The target is the type VI secretion system tube protein Hcp.

Target sequence: MQHAFLSIDTIKGESHDDKHTDWVEIKSFSQDLLQPRSATASTAGGQSAARVNLSPIEIVKSIDLSTTALNQACANGTTFPKARIEFMRADKDGNAINYYLVELMNVLVHRVTTTVDEDGMPQEVVQLSFGAIKWTYNQQKPEGGVGGKAVAQWSATKNIPNYTV

Starting binder sequence: DEAELLKEIRNVGYQLRIASRMVRDLAKAVREGDGSKVEQLREAIRDYKDIYRDYKALLRELREMRRRAAQ

In silico complex, binder last:
């Protein structure tokens, strides 16, 4: 069973996971990254690369302790310095390990939408806009343990391959 | 097509909003005496202007697309 957890500075969720106490448990994660093909950057004014188009990250979660704080942040237009999303899976011994990590800088809670799921339970869809993003994949060795680490990063603010704002 | 272009405009608009808030926050810090933020503020203003330029270019592209469709 795979679990994903969200941490945004100062916002508390209800996770009881021993590695993610008070993190926000999330049901779904969606990310979209697009390099536009027809760039207007070739205009007579300059020679800049097209700006990479980054949609807000979309999270689905149950109503929990974080709901009112997220609603308030969205209403206020509050930006948070950092957010972190950790994806966990079971290893060969059944222990939870972090295999995928997404880190964000300059995070804006862009939208919160409350819906009712297929079972009649209220849930919310949270959209997070961000200035920079970093992806980390932790490879697991065939025999167990950590093999390698792959990292990529992007600044949406500066349109460069750095985790900076 | 127009739907994709509108999506791009929206997403760059989100970046413009974030950049604008960063400028506002840094400007407040400098005004309140934190001189260590002056260079960050200058850089944030430049980033805002760069994003705004890209945003205007997308709006221009949308107007051209709509003008051609109206023929």
């Amino acid at each position: 069973m795979q679990h994903a957890f969200l941490s945004i500075d100062t916002i508390k969720g209800e996770s009881h996971d021993d590695k993610h106490t008070d993190w926000v448990e999330i049901k779904s994660f969606s990310q979209d990254l697009l390099q536009p093909r027809s760039a207007t950057a070739s205009t007579a004014g300059g020679q800049s690369a097209a700006r990479v188009n980054l949609s807000p990250i979309e999270i689905v979660k149950s109503i929990d302790l974080s709901t009112t704080a997220l609603n308030q942040a969205c209403a206020n237009g509050t930006t948070f310095p950092k957010a972190r999303i950790e994806f966990m899976r079971a290893d060969k011994d059944g222990n939870a390990i972090n295999y995928y990590l997404v880190e964000l800088m300059n995070v804006l809670v862009h939208r919160v939408t409350t819906t009712v799921d297929e079972d009649g339970m209220p849930q919310e869809v949270v959209q997070l806009s961000f200035g920079a993003i970093k992806w980390t994949y932790n490879q697991q060795k065939p025999e167990g343990g950590v093999g390698g680490k792959a990292v990529a990063q992007w600044s949406a603010t500066k349109n460069i391959p750095n985790y900076t704002v | 097509d127009e739907a994709e272009l509108l999506k791009e405009i929206r997403n760059v608009g989100y970046q413009l909003r974030i950049a604008s808030r960063m400028v506002r926050d840094l400007a407040k810090a400098v005004r309140e005496g934190d001189g260590s933020k002056v260079e960050q503020l200058r850089e944030a203003i430049r980033d805002y202007k760069d994003i705004y330029r890209d945003y205007k270019a997308l709006l221009r592209e949308l107007r051209e697309m709509r003008r051609r469709a109206a023929q």

All structures and binding effects described here are computed predictions, not experimental findings.

The first step puts glutamate in place of Ile18 and methionine in place of Glu61. Recognition of the target is predicted to deteriorate sharply, with no reliable bound arrangement emerging. Ile18, on the binder's first helix, rests against the target's Leu108, Ser129 and Phe130, while Glu61, on the second, only grazes target Ser38. Burying a charge in that largely nonpolar patch is the likelier cause, although the replacements are not separated.

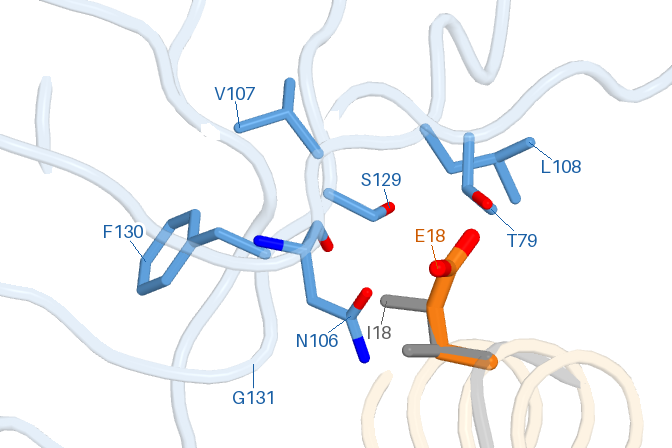
Glutamate (orange) in place of Ile18 (gray), laid onto the earlier design's pose, with target residues including Leu108, Ser129 and Phe130 in blue. These views use one predicted model apiece and draw its polar contacts as dashes; some don't hold up in repeat predictions, and the text doesn't count them.

With asparagine in place of Glu8 and tyrosine in place of Ala57, modelled binding remains comparable, and the parent sequence is kept. Asn8 still lies against target Pro36 but lacks the hydrogen bond to Asn53, and position 57 makes no lasting contact either way. The binder's Asn11 loses several contacts, while its Glu4 and Arg21 gain others, perhaps in compensation.

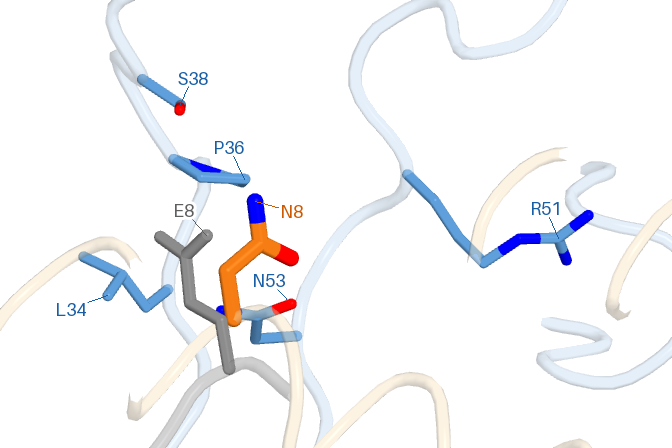
Asparagine in place of Glu8, near target Pro36 and Asn53.

Glutamate in place of Asp47, together with glutamine in place of Glu61, greatly reduces predicted affinity and leaves no trustworthy model of the complex. Asp47 sits against target Thr157 and forms a salt bridge with Lys158. Glutamate keeps the charge but is one carbon longer, so this site may demand a precise reach, though the second replacement could contribute.

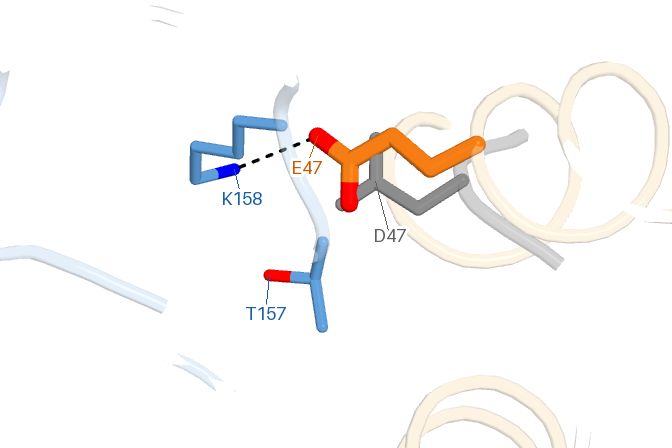
Glutamate in place of Asp47, beside target Thr157 and Lys158.

Should tyrosine be put in place of Arg21, recognition of the target is expected to improve. Arginine touches target Gly77 and Thr79 and hydrogen-bonds to the Gly77 backbone. Tyrosine gives up that bond, keeps both packing contacts and adds Leu108, suggesting that a broad ring suits this surface better than a flexible, charged chain. The binder's Ala57 also settles against target Thr40. This variant becomes the parent sequence.

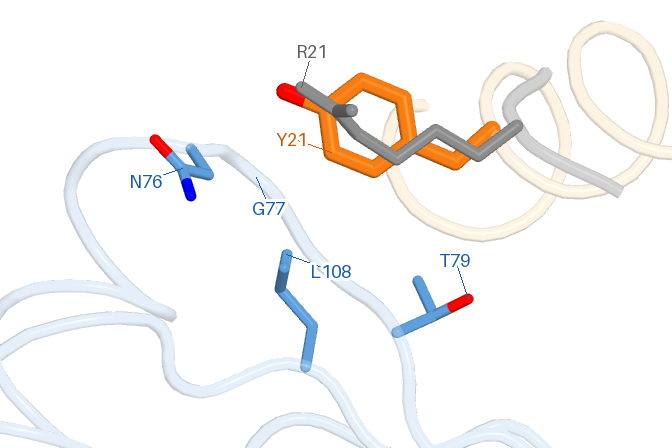
Tyrosine in place of Arg21, among target Gly77, Thr79 and Leu108.

After aspartate is put in place of Glu8 and serine in place of Arg24, computed binding deteriorates. Asp8 still touches target Pro36 and bonds to Asn53, but serine loses the hydrogen bond from Arg24 to the target's Gly77 backbone. That loss is a plausible cause, though the binder's Asn11 also sheds contacts with target Leu54 and Ser55.

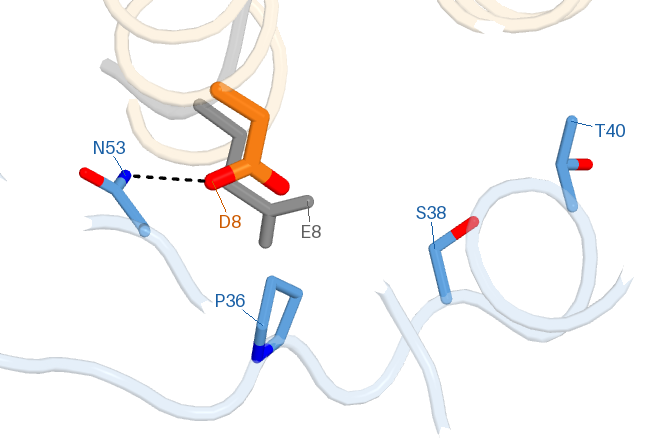
Aspartate in place of Glu8, near target Pro36 and Asn53.

Glutamate in place of Asp50 is neutral with respect to predicted affinity and is not adopted. Both acids only brush target Arg51. The salt bridge from binder Glu43 to target Lys158 disappears without evident cost, so it may be dispensable.

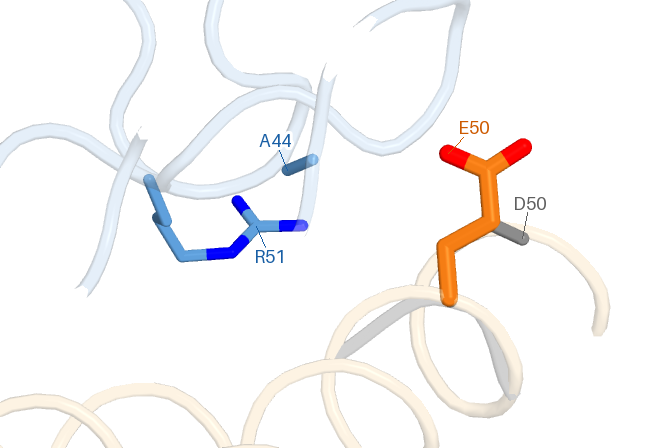
Glutamate in place of Asp50, near target Ala44 and Arg51.

Should isoleucine be put in place of Ala57, recognition is predicted to continue essentially unaltered, so alanine stays. Alanine rests on target Thr40, whereas isoleucine merely skims Ala41. The added bulk apparently finds no pocket to fill.

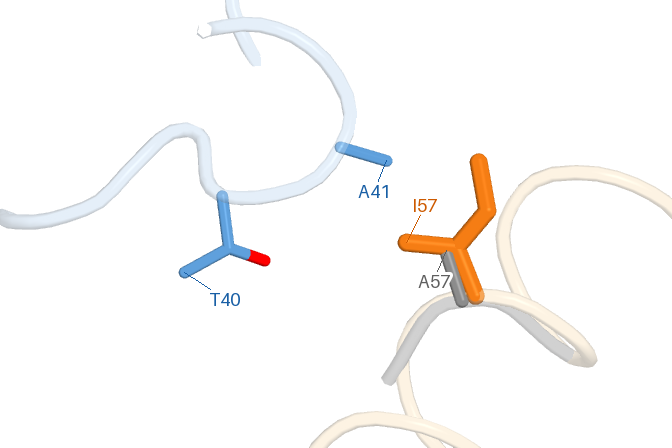
Isoleucine in place of Ala57, beside target Thr40 and Ala41.

With histidine in place of Lys7 and tyrosine in place of Arg24, modelled binding deteriorates. Lysine forms a salt bridge with target Asp32, which the shorter, mostly uncharged histidine hardly reaches. Tyr24 loses the bond to the target's Gly77 backbone and finds no stable substitute. Either loss could be responsible.

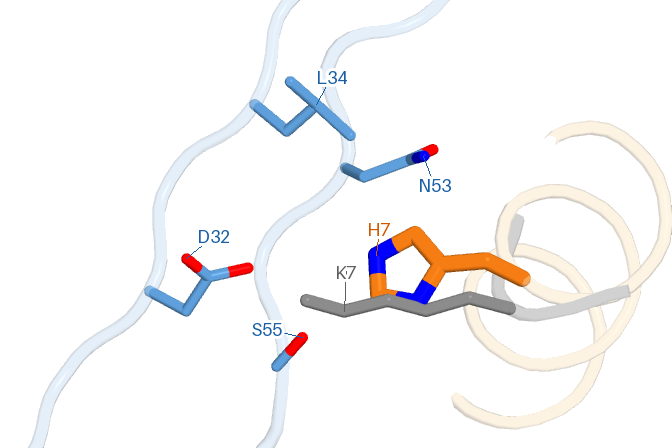
Histidine in place of Lys7, near target Asp32, Leu34, Asn53 and Ser55.

Histidine in place of Tyr14, combined with methionine in place of Glu61, has little effect on predicted affinity and is not retained. The smaller ring still lies against target Pro56 and His110, while Met61 gives up only glancing contacts. Tolerance of methionine here strengthens the suspicion that Glu18 causes the collapse in the first step.

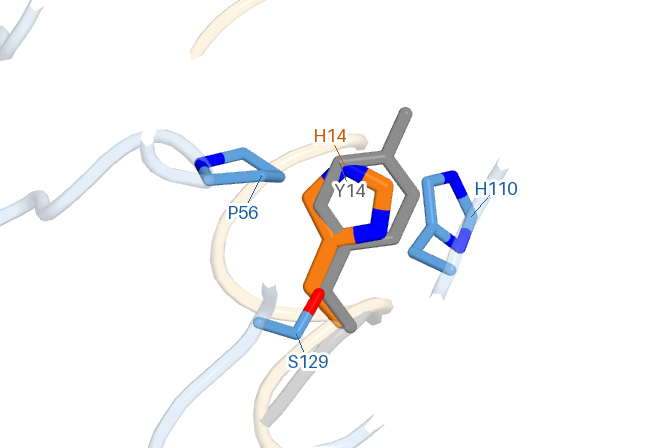
Histidine in place of Tyr14, beside target Pro56 and His110.

Should serine be put in place of Ile18, recognition is expected to deteriorate. Serine forms a hydrogen bond to target Asn106 but abandons Leu108, Ser129 and Phe130, and the binder's Gln15 slips off target Ala156. This single replacement suggests that a polar bond cannot make up for nonpolar bulk here.

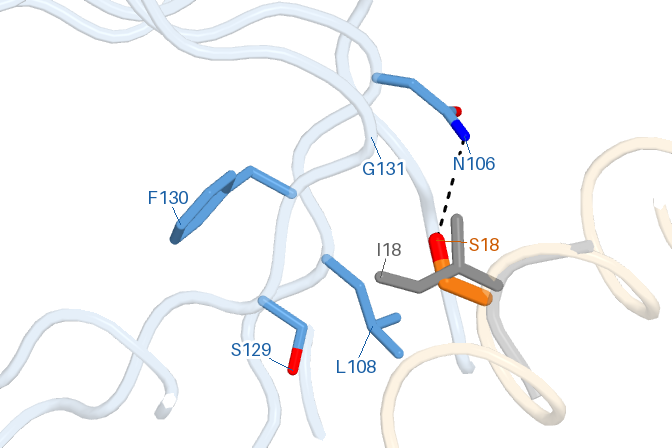
Serine in place of Ile18, among target Asn106, Leu108, Ser129 and Phe130.

Computed binding remains comparable with methionine in place of Gln15 and aspartate in place of Glu61, and the parent sequence stands. Glutamine hydrogen-bonds to the target's Phe130 backbone and touches Ala156. Methionine loses the bond but spreads across Arg51, Asn53, Leu54 and Ala156, apparently an even trade. Asp61 stays peripheral.

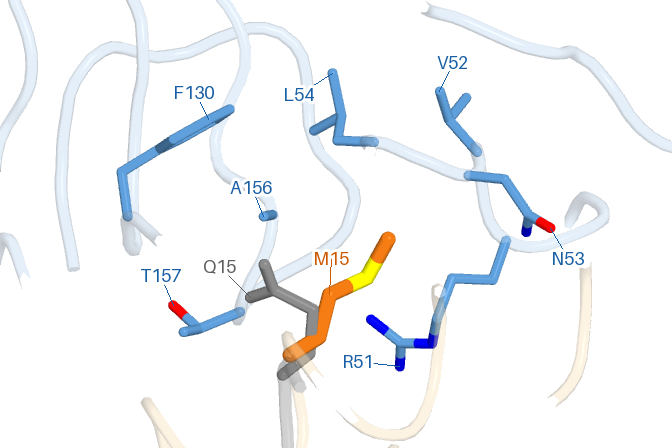
Methionine in place of Gln15, among target Arg51, Asn53, Leu54, Phe130 and Ala156.

Glycine in place of Asp47 reduces predicted affinity. The salt bridge to target Lys158 disappears, and contact with Thr157 becomes faint. Across the interface, the binder's Asn11 and Gln15 lose their bonds to target Asn53 and Phe130. Aspartate thus seems to help seat the whole binder, although glycine may also loosen the helix.

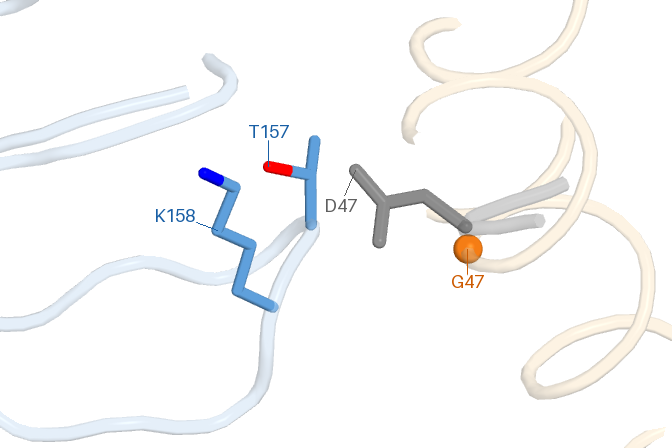
Glycine in place of Asp47, beside target Thr157 and Lys158.

Should tyrosine be put in place of Asp47 and proline in place of Ala57, recognition is predicted to deteriorate severely, with no dependable placement of the binder. Tyrosine cannot supply the salt bridge to target Lys158, and proline tends to disrupt a helix such as the one holding Ala57 against target Thr40. Both may contribute.

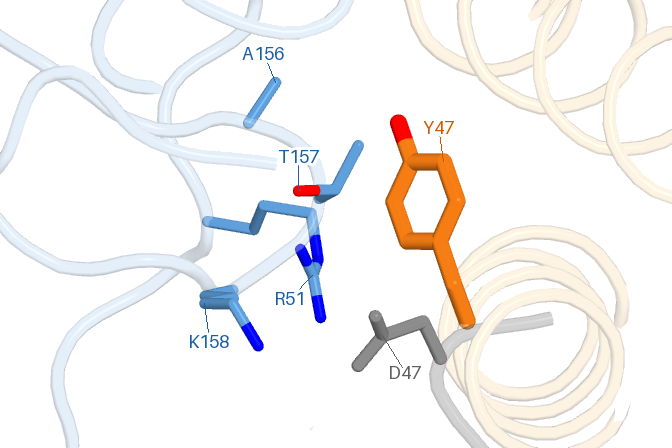
Tyrosine in place of Asp47, near target Thr157 and Lys158.

With tyrosine in place of Glu4 and lysine in place of Gln40, modelled binding improves. Neither original residue makes a lasting contact. Tyr4 lies against target Leu34 and Arg37 and hydrogen-bonds to the Gln35 backbone, while Lys40 bonds to the backbone of target Val165, despite approaching the similarly charged Lys158. The binder's Lys7 also gains contact with target Leu34, and its Glu61 forms a salt bridge with Arg37. The gain probably reflects this broader interface and cannot be assigned to either replacement alone. Both enter the parent sequence.

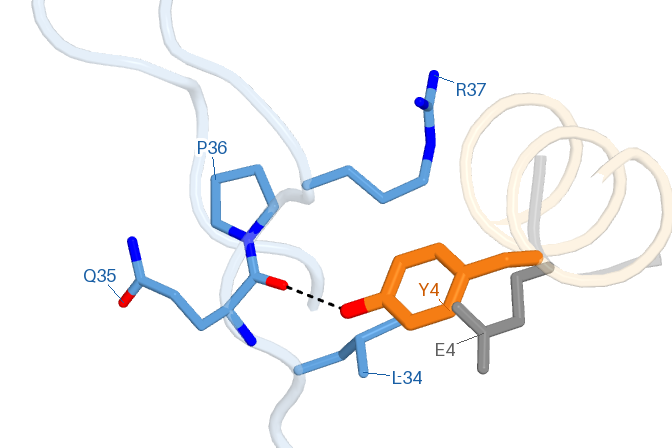
Tyrosine in place of Glu4, along target Leu34, Gln35, Pro36 and Arg37.

Tyrosine in place of Asp47, now with asparagine in place of Asp50, greatly reduces predicted affinity, and again no credible complex emerges. Asp50 only grazes target Arg51, so losing the fit of Asp47 against Thr157 and Lys158 is the likelier cause, this time without a proline to complicate matters.

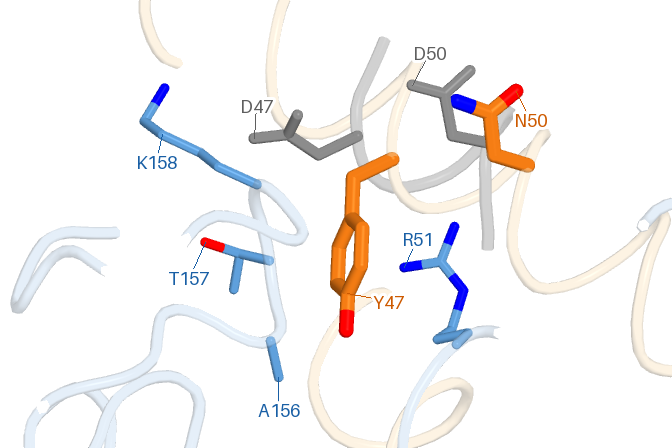
Tyrosine in place of Asp47, from the variant with asparagine in place of Asp50, near target Arg51, Thr157 and Lys158.

Should alanine be put in place of Arg24 and tryptophan in place of Arg53, recognition is expected to deteriorate. The binder's Arg24 bonds to the target's Gly77 backbone and its Arg53 rests on target Thr43, and neither new residue keeps a stable contact. Every variant lacking Arg24 fares worse, though each carries a second replacement.

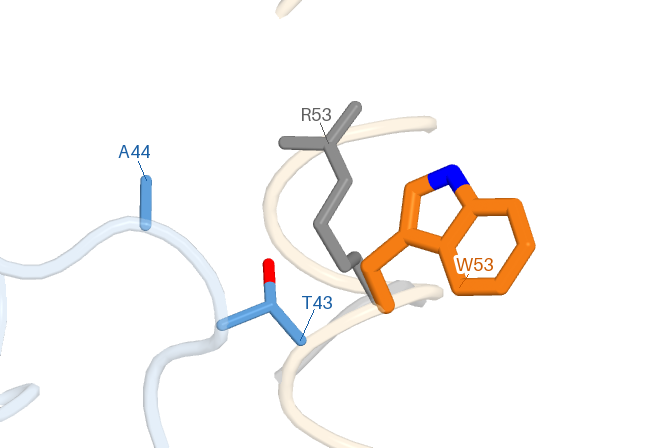
Tryptophan in place of Arg53, near target Thr43 and Ala44.

The best design carries tyrosine in place of Glu4, tyrosine in place of Arg21 and lysine in place of Gln40. It has a confidently modelled interface and is predicted to bind far better than the starting design.

Final binder sequence: DEAYLLKEIRNVGYQLRIASYMVRDLAKAVREGDGSKVEKLREAIRDYKDIYRDYKALLRELREMRRRAAQ

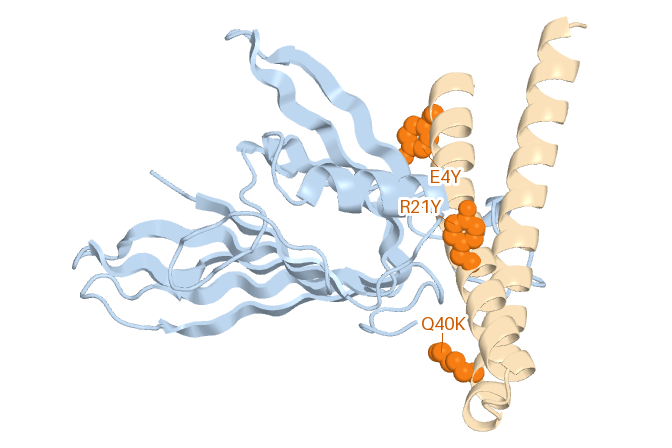
The final complex, with the target in pale blue, the binder in pale orange and the side chains that differ from the start as orange spheres.

Against Hcp, the predictions favor a first helix with nonpolar bulk at position 18, facing target Leu108 and Phe130, and an aromatic ring at 21, covering Gly77, Thr79 and Leu108. On the second helix they favor aspartate at 47, paired with target Lys158. They also support the combination of Tyr4 and Lys40, which reach the target's Leu34 to Arg37 loop and Val165, and, less directly, Arg24 for its bond to the Gly77 backbone. The binder's Asn11 and Asp54 add polar contacts with target Asn53 and Arg51, respectively, but are never varied.

Binder positions 14 and 15 appear to accept alternatives that preserve packing, while extra bulk at 57 or a longer acid at 50 brings no predicted gain. The models argue against small polar or charged residues at 18, against shortening, lengthening or neutralizing the side chain at 47, and, more tentatively, against proline within the second helix.